# Changes to a minibinder against a HigB family toxin

The target was a type II toxin-antitoxin system HigB family toxin from Dyadobacter.

Target sequence: MFCSNNREFAHPLDRWYDQALKANWASFSDVKQTCNSVDSIGNALFVFNIGGNKCRLIARILFKKRTLYIRFIGTHKEYDKVNLSKL

Starting binder: MSKKTLLRIRLLKPATPEELLKFLEEFADVEEFYLDDGELLIVVSPPSDDVEERVDKLFEKLGDDKVKVIVEER

Backbone model:
């Protein structure tokens, strides 16, 4: 689920994508070294705060496959409405 | 709902033209692709519900040590 007004987040999101593509993340510890504000929410899902807490991004990270699936990008208010079990 | 799938791919090792063609054959409706300095951006009209299977096929065709993938739906 994506926020319809994400132009405000464009620069921080581009920076996050660049970091995520270049990083060699093998574990949550590696992710936290790159993105200090990341939290694990179970089921291989991780929540990132982007743009100084303006944007939440949820990704499922498959460390062994070097693949990230973006499941959510949105504001704090939109994140509060997300049903995490359906991601 | 999302109408496109965006794949951001970093090539960890150089891919041959044949390997890239095998990859692109998995995506029936490539609208755009860009290759710049070892990063490949592909925009695909998503087939319903099977993008994860297609990513798995990518690793089979290119080798799981050649790529890193971020998948986003728009």
């Amino acid at each position: 689920m994506f926020c319809s007004n994400n132009r405000e987040f464009a620069h921080p999101l581009d920076r996050w994508y660049d970091q995520a593509l270049k990083a060699n993340w093998a574990s949550f510890s590696d992710v936290k070294q790159t993105c200090n504000s990341v939290d694990s929410i179970g089921n291989a899902l991780f929540v990132f705060n982007i743009g100084g807490n303006k944007c939440r991004l949820i990704a499922r990270i498959l460390f062994k496959k070097r693949t990230l699936y973006i499941r959510f990008i949105g504001t704090h208010k939109e994140y509060d409405k997300v049903n995490l079990s359906k991601l | 709902m999302s109408k496109k799938t965006l794949l951001r791919i970093r090539l960890l090792k150089p891919a041959t033209p044949e390997e890239l063609l095998k990859f692109l054959e998995e995506f029936a409706d490539v609208e755009e692709f860009y290759l710049d300095d070892g990063e490949l951006l592909i925009v695909v009209s998503p087939p319903s519900d099977d993008v994860e299977e297609r990513v798995d096929k990518l690793f089979e065709k290119l080798g799981d040590d050649k790529v890193k993938v971020i998948v986003e739906e728009r």

All structures and changes in binding were computed predictions, not laboratory measurements.

## The binder's strands and second helix

The first design changed binder Leu6, a first-strand residue with no stable target contact, to Ile. The variant was predicted to bind about as well as its parent, the starting binder, which was retained. Ile6 likewise formed no lasting contact.

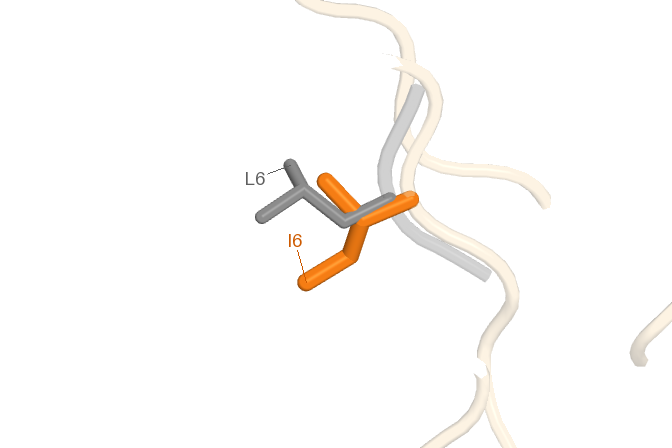
Leu6 to Ile, with the old side chain gray and the new one orange; target residues, blue when shown, are out of range. Throughout, dashed lines are the polar contacts of just the one model drawn; the text counts only contacts that most of the models share.

The next design combined Leu6 to Ile with Ser48 to Glu and Lys68 to Thr. Only Lys68, on the fourth strand, had engaged the target, hydrogen bonding to its Ala20 and Ala23 backbone and resting against its Leu21 and Arg66. The modeled complex suggested tighter binding, and this design became the parent. Thr68 touched only target Leu21, while Ile6 and Glu48 stayed off the interface. Binder Arg74 reached target Phe2, and some contacts with target Arg66 and Thr67 disappeared. Threonine suits strands, but its contribution was not isolated.

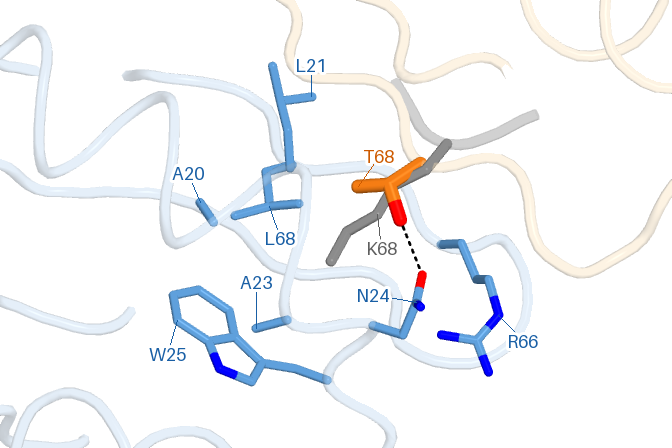
Lys68 to Thr beside target Ala20, Leu21, Ala23 and Arg66.

Thr68 to Val, Val71 to Arg and Glu72 to Asp all altered the fourth strand. Thr68 had touched target Leu21, Val71 had paired its backbone with target Leu68 and Ile70 and lain against target Tyr69, and Glu72 had hydrogen bonded to target Tyr17. The resulting sequence was predicted to bind far more loosely, and no reliable complex emerged. A long, charged arginine may have disturbed the strand pairing, although the other changes could have contributed.

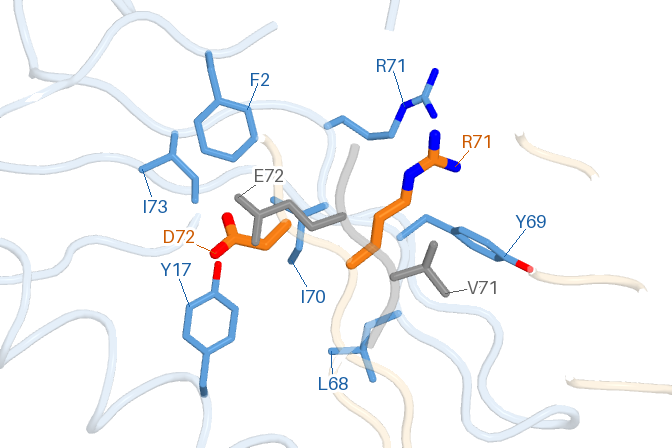
Val71 to Arg and Glu72 to Asp, overlaid on the parent's pose near target Tyr17, Tyr69, Ile70 and Arg71.

Val51 to Tyr and Asp56 to Ser, in the second helix, accompanied Ile70 to Leu. Val51 had grazed target Tyr69, Asp56 had formed a salt bridge with target Lys65, and binder Ile70 had nestled among target Tyr17, Leu21, Leu68 and Ile70. Predicted engagement of the target waned sharply, leaving the binder's placement uncertain. Leucine may fit that hydrophobic patch less well than β-branched isoleucine, but the helix changes were also possible causes.

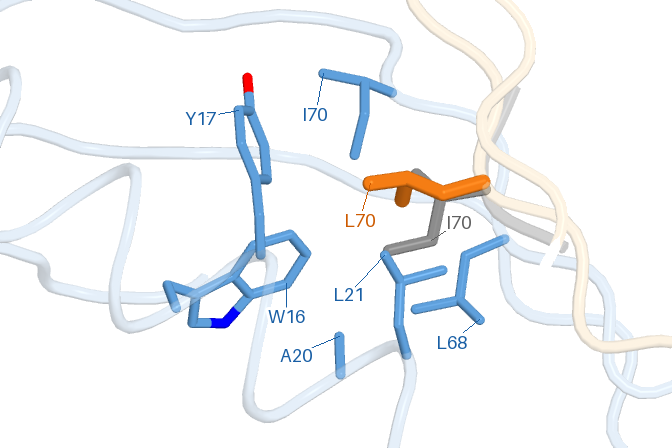
Binder Ile70 to Leu among target Tyr17, Leu21, Leu68 and Ile70.

Another design carried Arg8 to His, Phe59 to Ala and Glu72 to Asp. Arg8 had lain against target Tyr17 and Leu21, Phe59 against target Lys65 and Arg66, and Glu72 had contacted target Tyr17 and Ile70. Together, the changes pushed predicted binding downward. His8 and Asp72 preserved their contacts, whereas Ala59 made none. Binder Glu73 gained a salt bridge to target Arg71, and binder Arg74 left target Phe2. Loss of the aromatic ring's packing was one plausible cause.

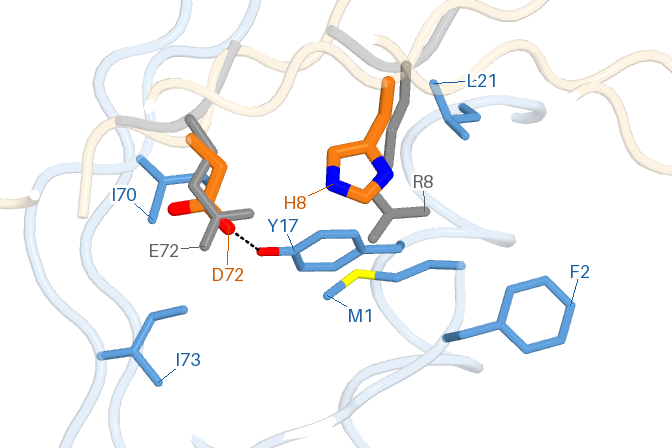
Glu72 to Asp and Arg8 to His near target Tyr17, Leu21 and Ile70.

## The hydrophobic patch and its surroundings

Binder Ile70 to Phe was paired with Arg74 to Ile, replacing residues that had touched the target's hydrophobic patch and its Phe2, respectively. The pair greatly reduced predicted binding. No dependable arrangement was found, perhaps because the ring was too bulky for the patch.

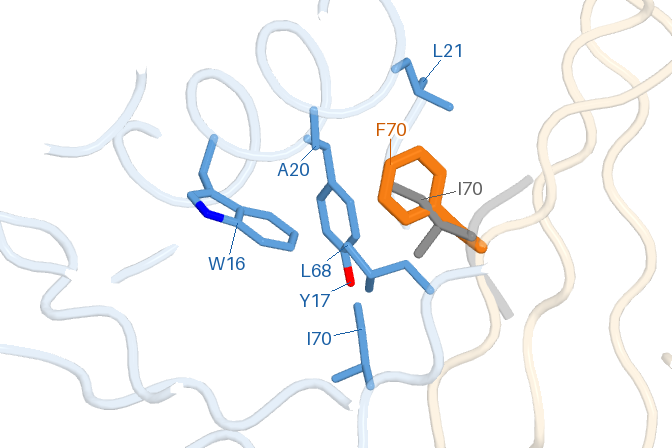
Binder Ile70 to Phe among target Trp16, Tyr17, Leu21 and Leu68.

Binder Ile70 to Tyr altered the same contact with the patch, this time alone. The variant was predicted to be a much weaker binder than the parent and could not be placed reliably. Alongside the leucine and phenylalanine designs, this suggested that the site depended on isoleucine's shape as well as its hydrophobicity.

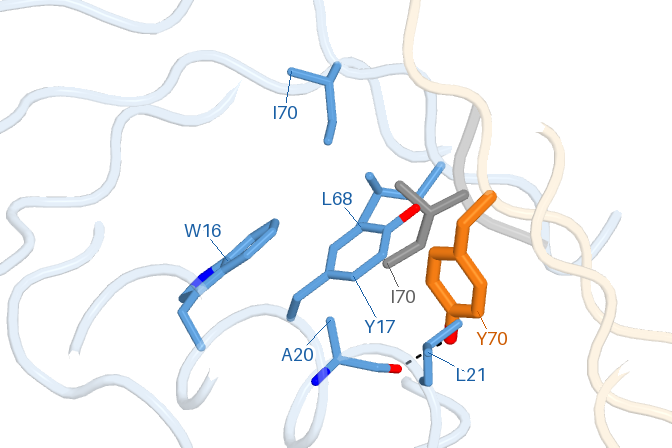
Binder Ile70 to Tyr facing target Tyr17, Ala20, Leu21 and Ile70.

Arg8 to Gln and Glu72 to Lys replaced two neighbors of target Tyr17, one packed against it and the other hydrogen bonded to it. The modeled complex suggested looser binding. Gln8 touched only target Leu21, and Lys72 lay against target Tyr17 and Ile70 without the hydrogen bond. Binder Val69 gained contact with target Thr67, while binder Arg74 lost target Phe2. A poorer hold on target Tyr17, through either change, may explain the decline.

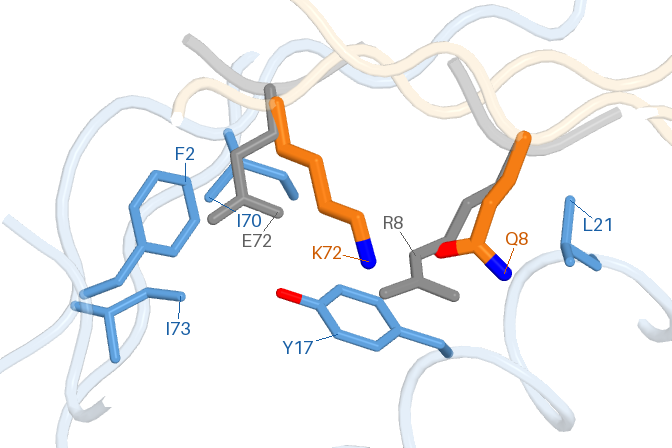
Glu72 to Lys and Arg8 to Gln around target Tyr17, Leu21 and Ile70.

Ile9 to Glu came with Phe59 to Leu. Ile9 had only brushed target Leu21, while Phe59 had leaned on target Lys65 and Arg66. This sequence was predicted to bind far more loosely and gave no trustworthy complex. A charge at a probably inward-facing strand position may have destabilized the binder, and removing the ring may also have mattered.

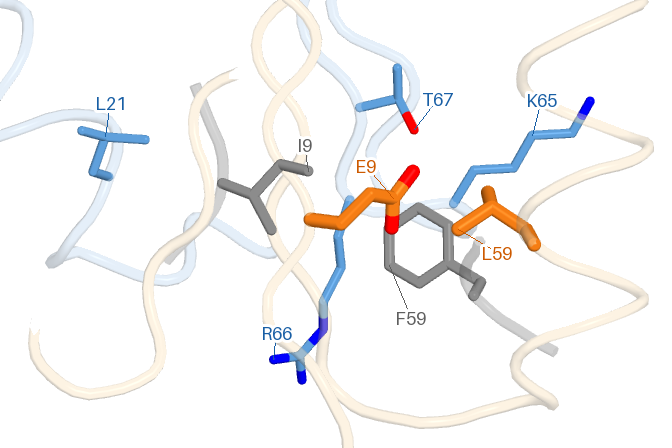
Phe59 to Leu and Ile9 to Glu with target Leu21, Lys65, Arg66 and Thr67.

## The paired strands and adjacent helix

Thr68 to His and Val71 to Met replaced residues that had rested on target Leu21 and Tyr69, respectively. Computed engagement fell steeply, with no well-defined binding mode. Both changes removed β-branched residues, which may have held the strand in shape for pairing.

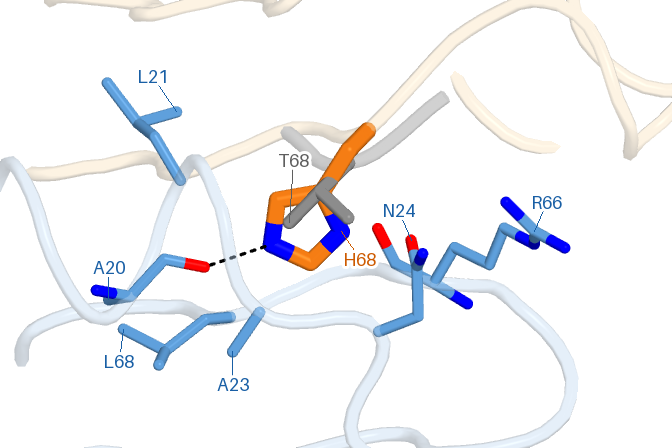
Thr68 to His near target Ala20, Leu21 and Arg66.

Val69 to Thr changed a single binder residue whose backbone paired with target Arg66 and Leu68. It pushed predicted binding upward, and the design became the parent. Thr69 kept the pairing and added packing against target Thr67. Binder Gly63 and Lys66 gained hydrogen bonds to the target's Lys65–Arg66 segment, while contacts with target Lys22 and Phe2 lapsed. Threonine retains valine's branching, and its hydroxyl probably suited this polar stretch.

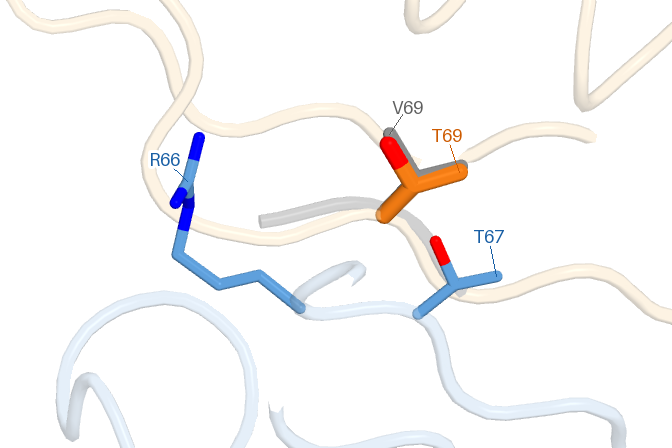
Val69 to Thr beside target Arg66 and Thr67.

Phe33 to Tyr was combined with Glu52 to Gly. Phe33 had made no stable contact, whereas Glu52, in the second helix, had formed salt bridges with target Arg60 and Arg71 and touched target Tyr69. The pair boosted predicted binding and was carried forward. Tyr33 remained off the interface, Gly52 only skimmed target Tyr69, and some contacts with target Lys65 and Arg66 were lost. The contacts did not explain the gain, and neither change was tested alone.

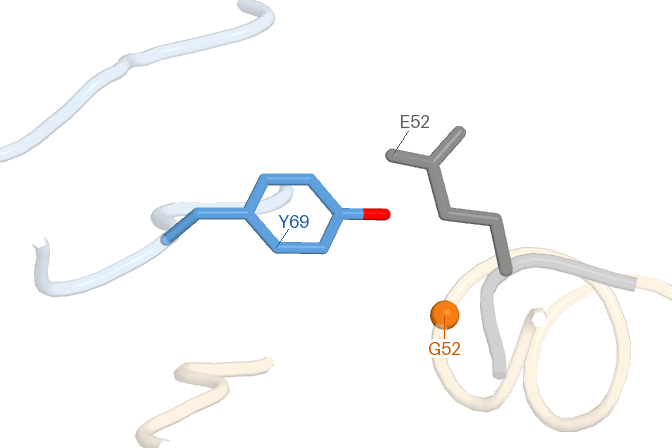
Glu52 to Gly near target Tyr69, with the earlier binder overlaid on the variant's pose.

## The periphery of the interface

Leu12 to Lys, in a loop, and Glu73 to Leu, on the fourth strand, changed binder residues that lacked stable target contacts in the parent. The variant was predicted to be a weaker binder. Lys12 made no lasting contact and Leu73 merely grazed target Ile70, offering no clear explanation.

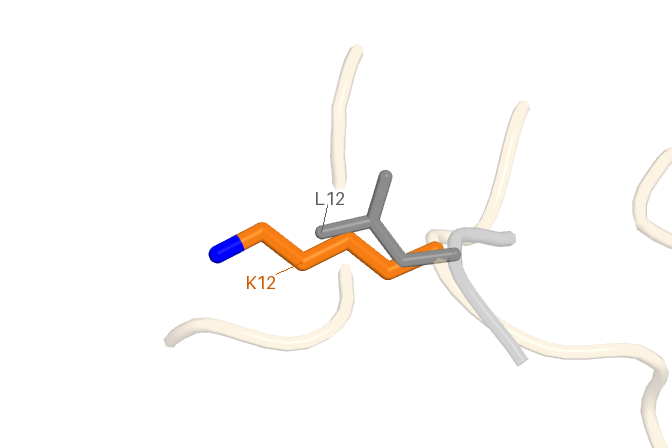
Leu12 to Lys, with no target residue near enough to show.

Glu73 to Leu was next combined with Val44 to Ala and Leu62 to Pro, all at positions without persistent target contacts. Modeling suggested much looser binding and yielded no credible complex. Proline in the second helix and a smaller side chain in the third strand may have disturbed the fold, though Leu73 could also have been responsible.

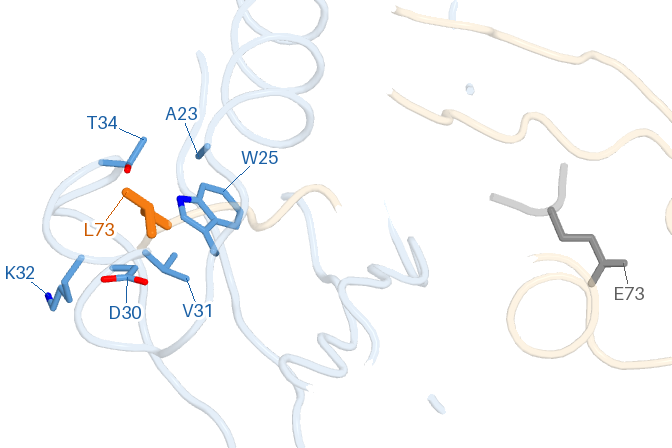
Glu73 to Leu, overlaid on the parent's pose, with target Ala23, Trp25, Asp30 and Lys32.

Glu73 to Leu was then made alone, again replacing a glutamate with no regular partner on the target. The sequence was predicted to bind far more loosely, so this change sufficed for a large loss, although the loss had been smaller alongside Lys12. Leu73 made no stable contact and binder Asp56 regained its salt bridge with target Lys65, neither of which explained the result. The glutamate may have supplied longer-range attraction to target Arg71.

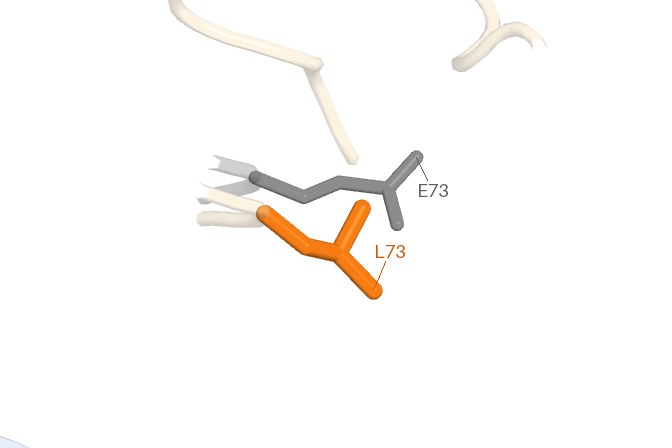
Glu73 to Leu, with no target residue within drawing range.

Lys4 to Arg, on the first strand, and Asp29 to Asn, in a loop, also altered binder residues outside the interface. Predicted engagement intensified, and both changes were kept. Neither new residue contacted the target steadily, but binder Lys66 now lay against target Arg66, and binder Arg10 approached the like-charged target Lys22. Any benefit was probably indirect.

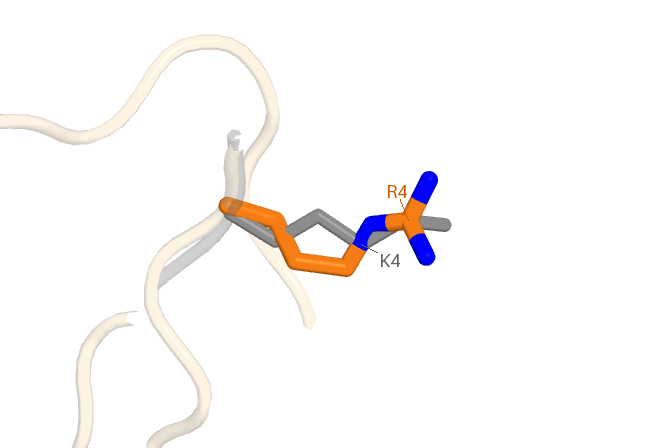
Lys4 to Arg, with no target residue close enough to appear.

## What the target favors

That last design was the best overall, with a confidently modeled interface and far stronger predicted binding than the start. It carried Lys4 to Arg, Leu6 to Ile, Asp29 to Asn, Phe33 to Tyr, Ser48 to Glu, Glu52 to Gly, Lys68 to Thr and Val69 to Thr.

Final binder: MSKRTILRIRLLKPATPEELLKFLEEFANVEEYYLDDGELLIVVSPPEDDVGERVDKLFEKLGDDKVTTIVEER

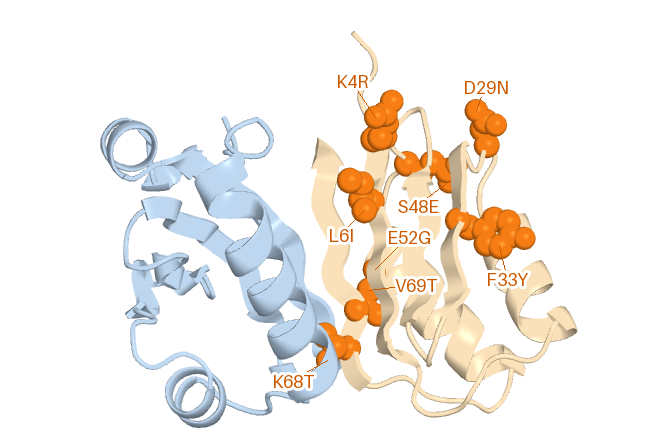
The final complex, with the target pale blue, the binder pale orange and side chains that differ from the start as orange spheres.

The predictions favored a β-branched binder strand, Thr68 through Val71, paired with the backbone of target Arg66, Leu68 and Ile70. Single changes supported threonine over valine at binder position 69, beside target Thr67, and isoleucine over tyrosine at 70, in the hydrophobic patch. Combined changes pointed less firmly to threonine at 68 against target Leu21, valine at 71 against target Tyr69, and arginine at 8 with a hydrogen-bonding glutamate at 72 around target Tyr17. The salt bridges from binder position 52 appeared dispensable.

The predictions disfavored aromatic residues at binder position 70 and leucine in place of Glu73, despite that glutamate's lack of stable contacts. More tentatively, they argued against leucine at 70, long side chains at 71, a positive charge at 72, removal of Phe59, and changes likely to upset the fold, such as a charge at 9 or a proline in the second helix.